The target was tRNA-uridine aminocarboxypropyltransferase from Pseudomonadota, or possibly one domain of it.

Target sequence: MPRTDCPRCAYPQQSCVCFAINETSYQTQIVILQHPSEVKHAKNTARLISLVAPKTETIVGETPKDFGAVRGRLISNPNAVILFPTATSLALDESMDTMPIDTLIIIDGTWRKAKKIWLSNPWLHGMRVCHLKRPISSRYHIRSSRQPDGLASIEAAASALSQLGERNTGALVDALMAMQKCWPSRY

Starting minibinder: DPERDRENYQYMLKELEDLLEEAKTMTPAAQADSFAILFNPVATNRGASDESKERVLALIDLVERLAGEGMSMDSLREIARRVRNQ

Structure prediction before any mutation:
Amino acid sequence: MPRTDCPRCAYPQQSCVCFAINETSYQTQIVILQHPSEVKHAKNTARLISLVAPKTETIVGETPKDFGAVRGRLISNPNAVILFPTATSLALDESMDTMPIDTLIIIDGTWRKAKKIWLSNPWLHGMRVCHLKRPISSRYHIRSSRQPDGLASIEAAASALSQLGERNTGALVDALMAMQKCWPSRY
Amino acid sequence: DPERDRENYQYMLKELEDLLEEAKTMTPAAQADSFAILFNPVATNRGASDESKERVLALIDLVERLAGEGMSMDSLREIARRVRNQ
């Protein structure tokens, strides 16, 4: 049988999540640096972030050239922070105490692929980098590969945005739960 | 969740073996970031069991003993501190 995708959410029709998407306009800009292997991955949660927060910018790539469209803007923004657990990252609440945060940069990929983006893109290494000090227990159980910090990208975004004081970050978690509940056993 | 903790630990062991080999050709900064990324699920998870924390600390001790020249011990000490204090 040919499988068709929903024209709005791009998930398979039997896994359509449009009913659970509550669009939210966050004041914090979300920028997703997405590994190319995630673009067609049916279980990827970065797509859900863009559905809930349509102003989200997603850039697919692995190398500095691939990220050229946003690199200059991100480097020049002292209020941008990368949410990624590195050896020198600060807890998010500690970084908020030093400077305001208006842009949240997320590296979307499995642990190994996100690590490769980090290591292959030295321009990221001079920017503010934060990790979540109190991550919620992950509810993302339909994918076998580990995400960085033990959370799906959408869970990490929701937690970070909540700590930043954004309202209705539960909309992100609700979208994730809907996708997992609707996921077919065969795929 | 004990079952998830065991799965996380087995995954971590597999990735650690690969990382130790890759690290031989990495800069100290790249090594430090790679180990921080690997151990992060336990280092920052306040709900991790005492058993999971002990396993990660044992892995850090093993890495320190097996680490040749060029690995960043300061980063490993910081990860161990996070695990002990969380």

Every structure and outcome here reflects how a prediction model saw the interface, and none was measured in a lab.

## Round 1: N8K and S34R

Together, N8K and S34R made the modelled interaction much weaker than in the starting design, which served as the template. Binder N8, in helix 1, had made no consistent contact, and S34, in helix 2, had only grazed target K115 and L119. The variant could not be placed reliably on the target. An arginine near K115 may have caused repulsion, but neither replacement was tested alone, and both were dropped.

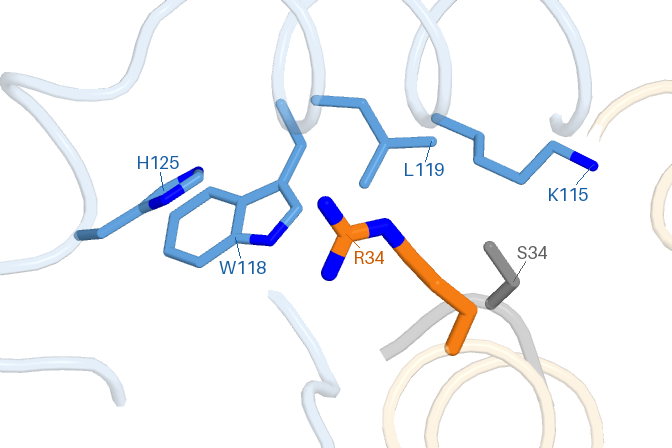
S34R overlaid on the template's pose near target K115 and L119, with the old side chain gray, the new one orange and target residues blue. Here and below, any dashes link polar atoms that lie close in one sampled model; a bond that most other predictions lack is treated as absent in the text.

## Round 2: E22R and L38A

E22R with L38A was predicted to weaken binding sharply. In the template, E22 on helix 1 formed a salt bridge with target K115, and L38 on helix 2 rested against target W111. No dependable arrangement emerged for the variant. Reversing the charge probably turned attraction into repulsion, while alanine offered the tryptophan less nonpolar surface. Either could have been responsible, and neither was kept.

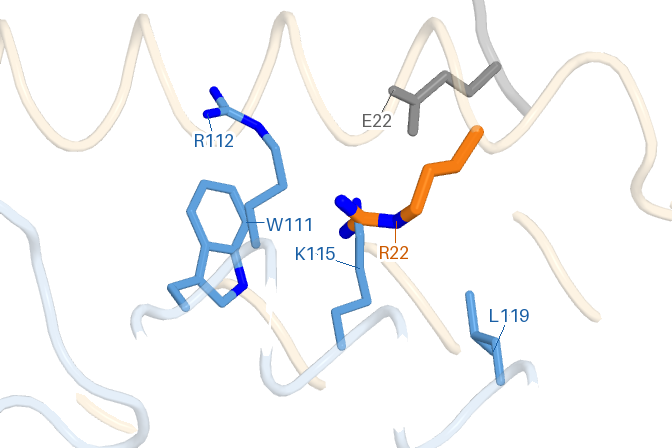
E22R superimposed on the template's pose, with target W111, R112, K115 and L119.

## Round 3: Y11S and Q86Y

With Y11S and Q86Y, the modelled interaction became far weaker, so the template stood. Binder Y11, in helix 1, had lain against target W111 and R146, whereas Q86, at the binder's C-terminus, had no lasting partner. The new contacts could not be read with confidence. Losing a broad aromatic ring seemed the likelier cause, although the pairing left that unproven.

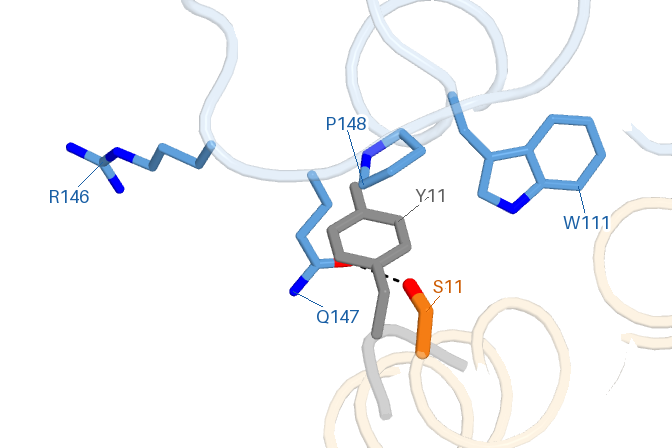
Y11S beside target W111, R146, Q147 and P148.

## Round 4: E15M

E15M alone greatly weakened predicted binding and was discarded. This helix 1 glutamate had formed a salt bridge with target R112, and with methionine there the binder had no well-defined position. Methionine has a similar reach but no charge, which suggested that the carboxylate was what mattered.

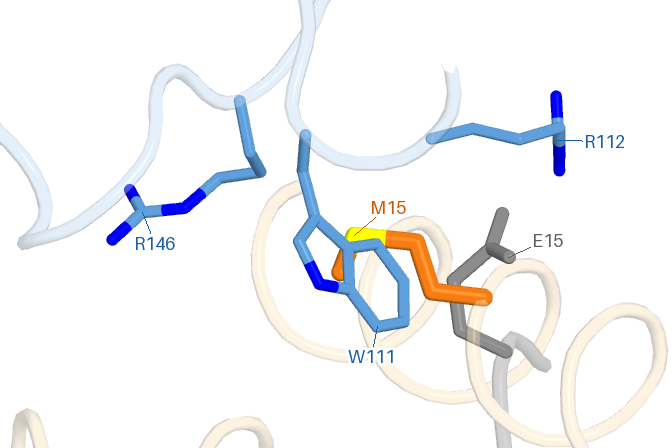
E15M laid onto the template's pose, near target W111, R112 and R146.

## Round 5: I37V

The modelled interaction got much weaker with I37V. Binder I37, in helix 2, had nestled against target F84, W111 and K115, while the valine variant gave no trustworthy complex. Valine is also hydrophobic and branched, and just one carbon smaller, so this patch apparently depended on a close fit. The template kept its isoleucine.

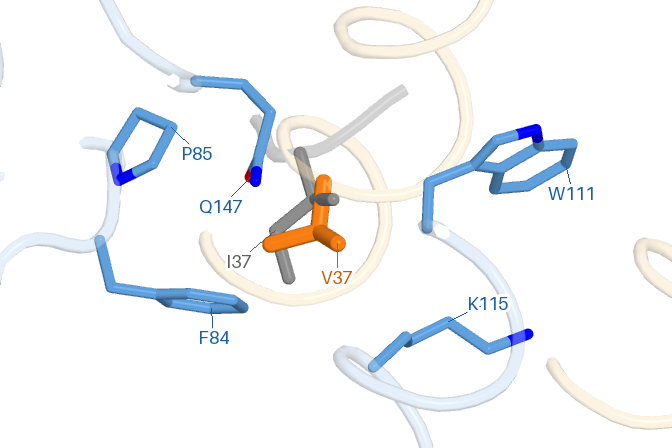
I37V among target F84, P85, W111, K115 and Q147.

## Round 6: E15I and N40T

Combining E15I and N40T brought a large drop in predicted binding, and both were set aside. Binder E15 had paired with target R112, and N40, in helix 2, had leaned on target P85. Where the new side chains sat was uncertain. Given round 4, losing the negative charge could have been enough, so little could be concluded about threonine at position 40.

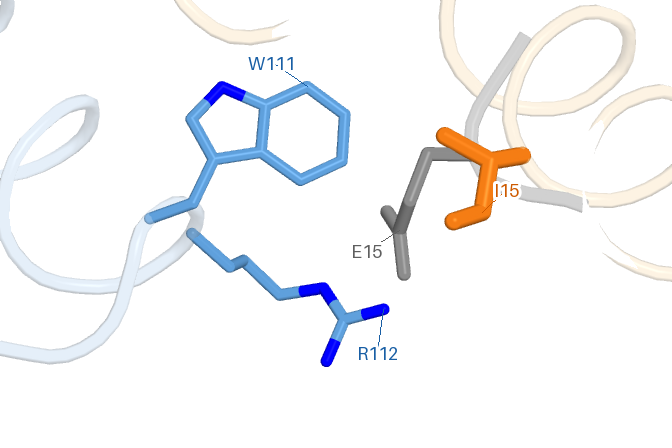
E15I overlaid on the template's pose, with target W111 and R112.

## Round 7: N8P and E15F

N8P plus E15F left the modelled interaction far weaker, and the template was unchanged. The variant had no convincing placement. Phenylalanine could not reproduce the salt bridge from binder E15 to target R112. Binder N8 had no regular contact to lose, but proline lacks a backbone amide hydrogen and may have disrupted helix 1 as well.

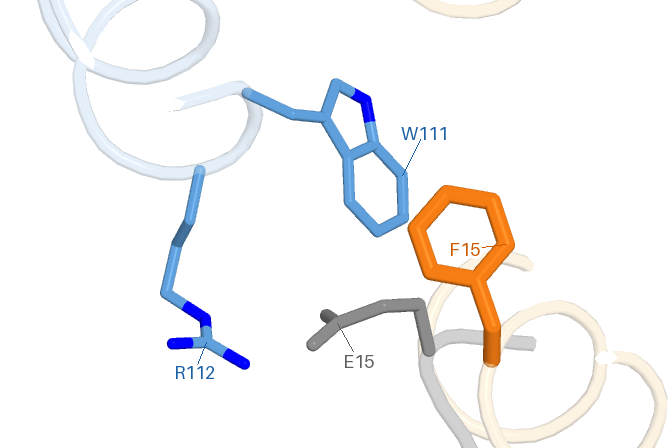
E15F on the template's pose, next to target W111 and R112.

## Round 8: A30F

A30F was predicted to weaken binding severely and was not retained. Binder A30, in helix 2, had only brushed target L119, and the phenylalanine variant could not be positioned with any certainty. A nearby leucine does not guarantee room for an aromatic ring, so crowding was possible, but the contacts did not establish a cause.

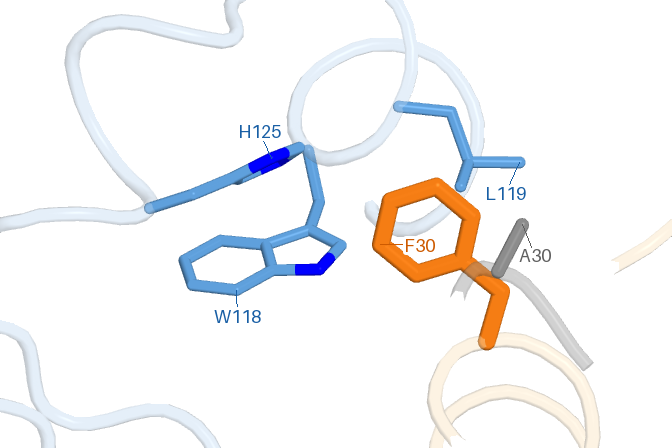
A30F near target W118, L119 and H125.

## Round 9: E15M and L38R

When E15M was paired with L38R, the modelled interaction weakened greatly, and the pair was rejected. The template's contacts from E15 to target R112 and from L38 to target W111 gave way to an unresolved interface. Since E15M had already done comparable damage alone, this round could not reveal what the arginine contributed.

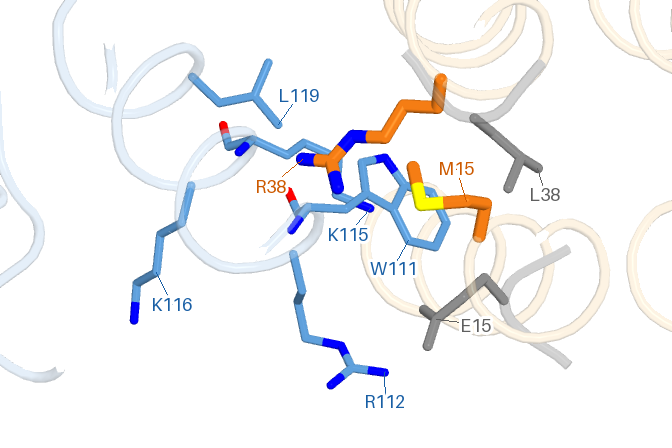
L38R and E15M superimposed on the template's pose, with target W111, R112 and K115.

## Round 10: E15R

Predicted binding was far weaker with E15R, so glutamate stayed. The replacement put a positive charge where the binder had paired with target R112, and no reliable complex resulted. Methionine, isoleucine, phenylalanine and arginine had now all appeared here in much poorer variants, consistent with a need for negative charge.

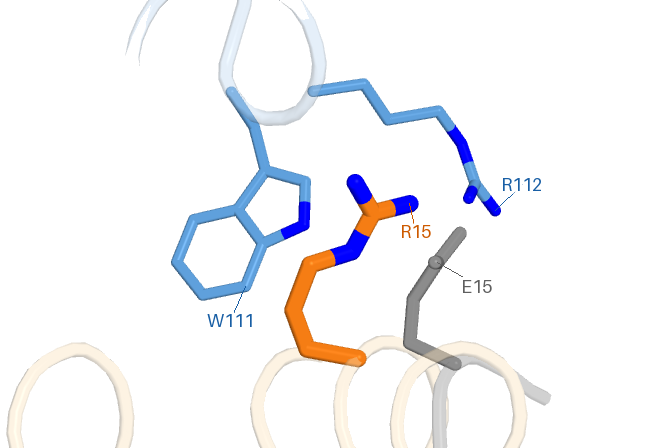
E15R beside target W111 and R112.

## Round 11: A30D

A30D made the modelled interaction stronger, and this variant became the template. Where the binder's alanine had skimmed target L119, aspartate sat against it more fully. A compact side chain may have fitted where phenylalanine had not, and its charge may have suited the generally basic surface nearby. No salt bridge appeared for D30, however, so its contacts only partly explained the gain.

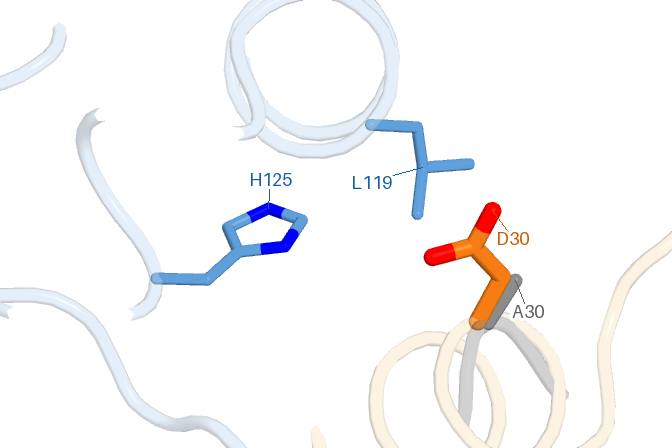
A30D with target L119 and H125.

## Round 12: R4M and E22D

R4M and E22D together were predicted to weaken binding greatly, and neither was carried forward. In the A30D template, R4 on helix 1 formed a hydrogen bond to target S137 and a salt bridge to target D149, while E22 bridged target R112 and K115. The variant's placement was unclear. Methionine could not supply those polar contacts, and aspartate may have been too short despite keeping the charge. The two effects could not be separated.

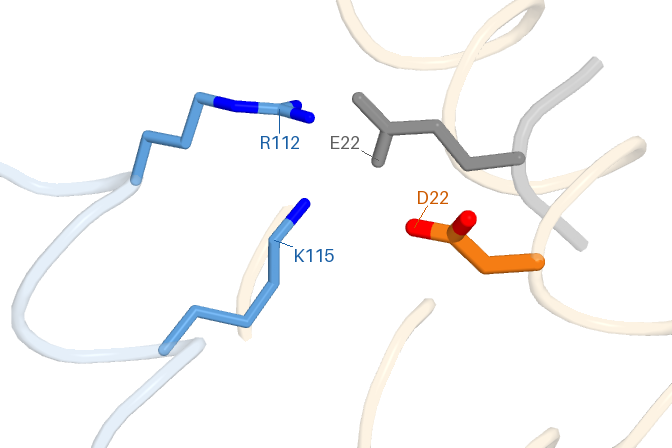
E22D near target R112 and K115.

## Round 13: L38R

On its own, L38R made the modelled interaction much weaker and was dropped. In this template, L38 made only glancing contact with target Q147, so lost packing hardly explained why the variant lacked a credible bound position. More plausibly, arginine brought positive charge too near target R112 and K115, or was poorly accommodated beside the ring of target W111.

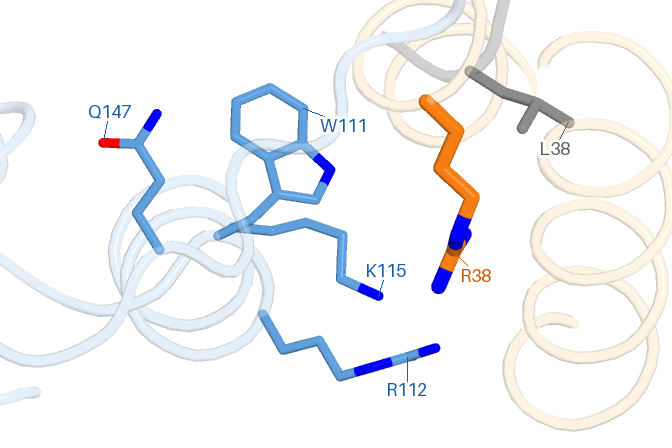
L38R among target W111, R112, K115 and Q147.

## Round 14: D33L

D33L caused a steep fall in predicted binding, leaving the template as it was. Binder D33, in helix 2, had touched target T86 and W118 and formed hydrogen bonds with W118 and the backbone of target A87. Leucine gave no interpretable interface. It is roughly similar in shape, but its side chain cannot accept hydrogen bonds, which probably accounted for the loss.

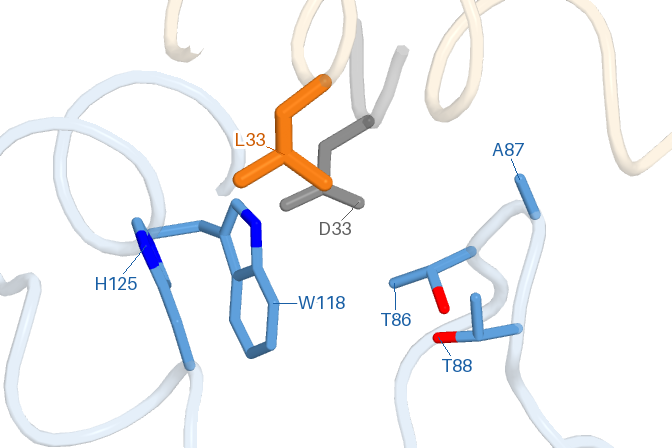
D33L with target T86, A87 and W118.

## Round 15: L38F and N40Y

L38F with N40Y was predicted to strengthen binding, and both entered the template. Binder F38 lay against target W111, where leucine had only grazed target Q147. Binder Y40 kept the asparagine's contact with target P85, reached target H131 and formed a hydrogen bond to the backbone of target L132.

The binder also shifted, bringing its R46 against target S137 and its S75 against target A87. The larger rings probably covered this surface better, but neither replacement could be credited separately.

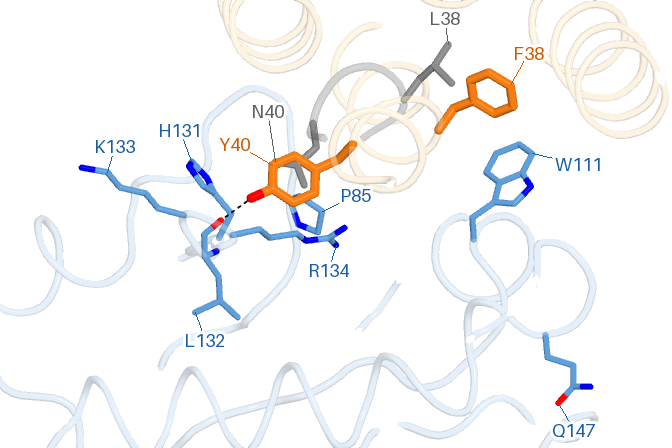
N40Y and L38F with target P85, W111, H131, L132 and Q147.

## Round 16: P41A

With P41A, the modelled interaction got stronger, and the replacement was kept. Binder P41, in helix 2, had made no persistent contact, whereas alanine settled against target W111. Removing proline may also have let the helix adopt a more regular shape.

The binder moved again, so that its T44 met target G150 and its R46 formed a salt bridge with target E155. The previous round's hydrogen bond from binder Y40 to target L132 disappeared, as did the contacts of binder R46 and S75 with target S137 and A87. Those were apparently dispensable in the new arrangement.

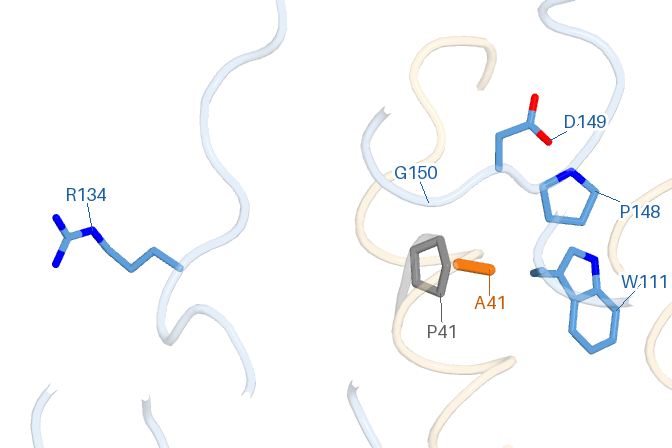
P41A near target W111, P148, D149 and G150.

## What the predictions favored

The best design carried A30D, L38F, N40Y and P41A. Its interface was confidently modelled, and its predicted binding was far stronger than that of the starting design.

Final sequence: DPERDRENYQYMLKELEDLLEEAKTMTPADQADSFAIFFYAVATNRGASDESKERVLALIDLVERLAGEGMSMDSLREIARRVRNQ

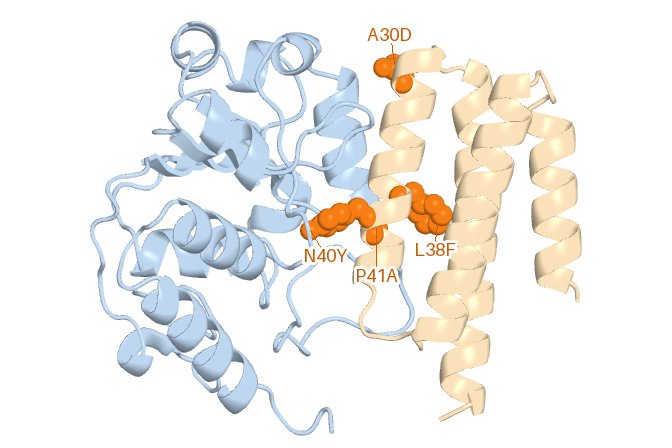
The final complex, with the target pale blue, the binder pale orange and side chains that differ from the start as orange spheres.

On binder helix 1, the predictions favored glutamates at positions 15 and 22, facing target R112 and K115. The evidence was firmest for E15, which was replaced alone. Support for E22, aromatic Y11 and positively charged R4 came only from paired replacements.

On helix 2, they favored a hydrogen-bonding aspartate at 33 for target A87 and W118, the full bulk of isoleucine at 37 against target F84 and K115, and a compact aspartate at 30 beside target L119. Aromatic rings at 38 and 40 helped as a pair, covering target W111 and P85, and alanine at 41 did better than proline next to W111.

The changes to avoid in the binder, by these predictions, were removing or reversing the charge at 15, putting arginine at 38 or phenylalanine at 30, making 33 nonpolar, and trimming 37 by even one carbon.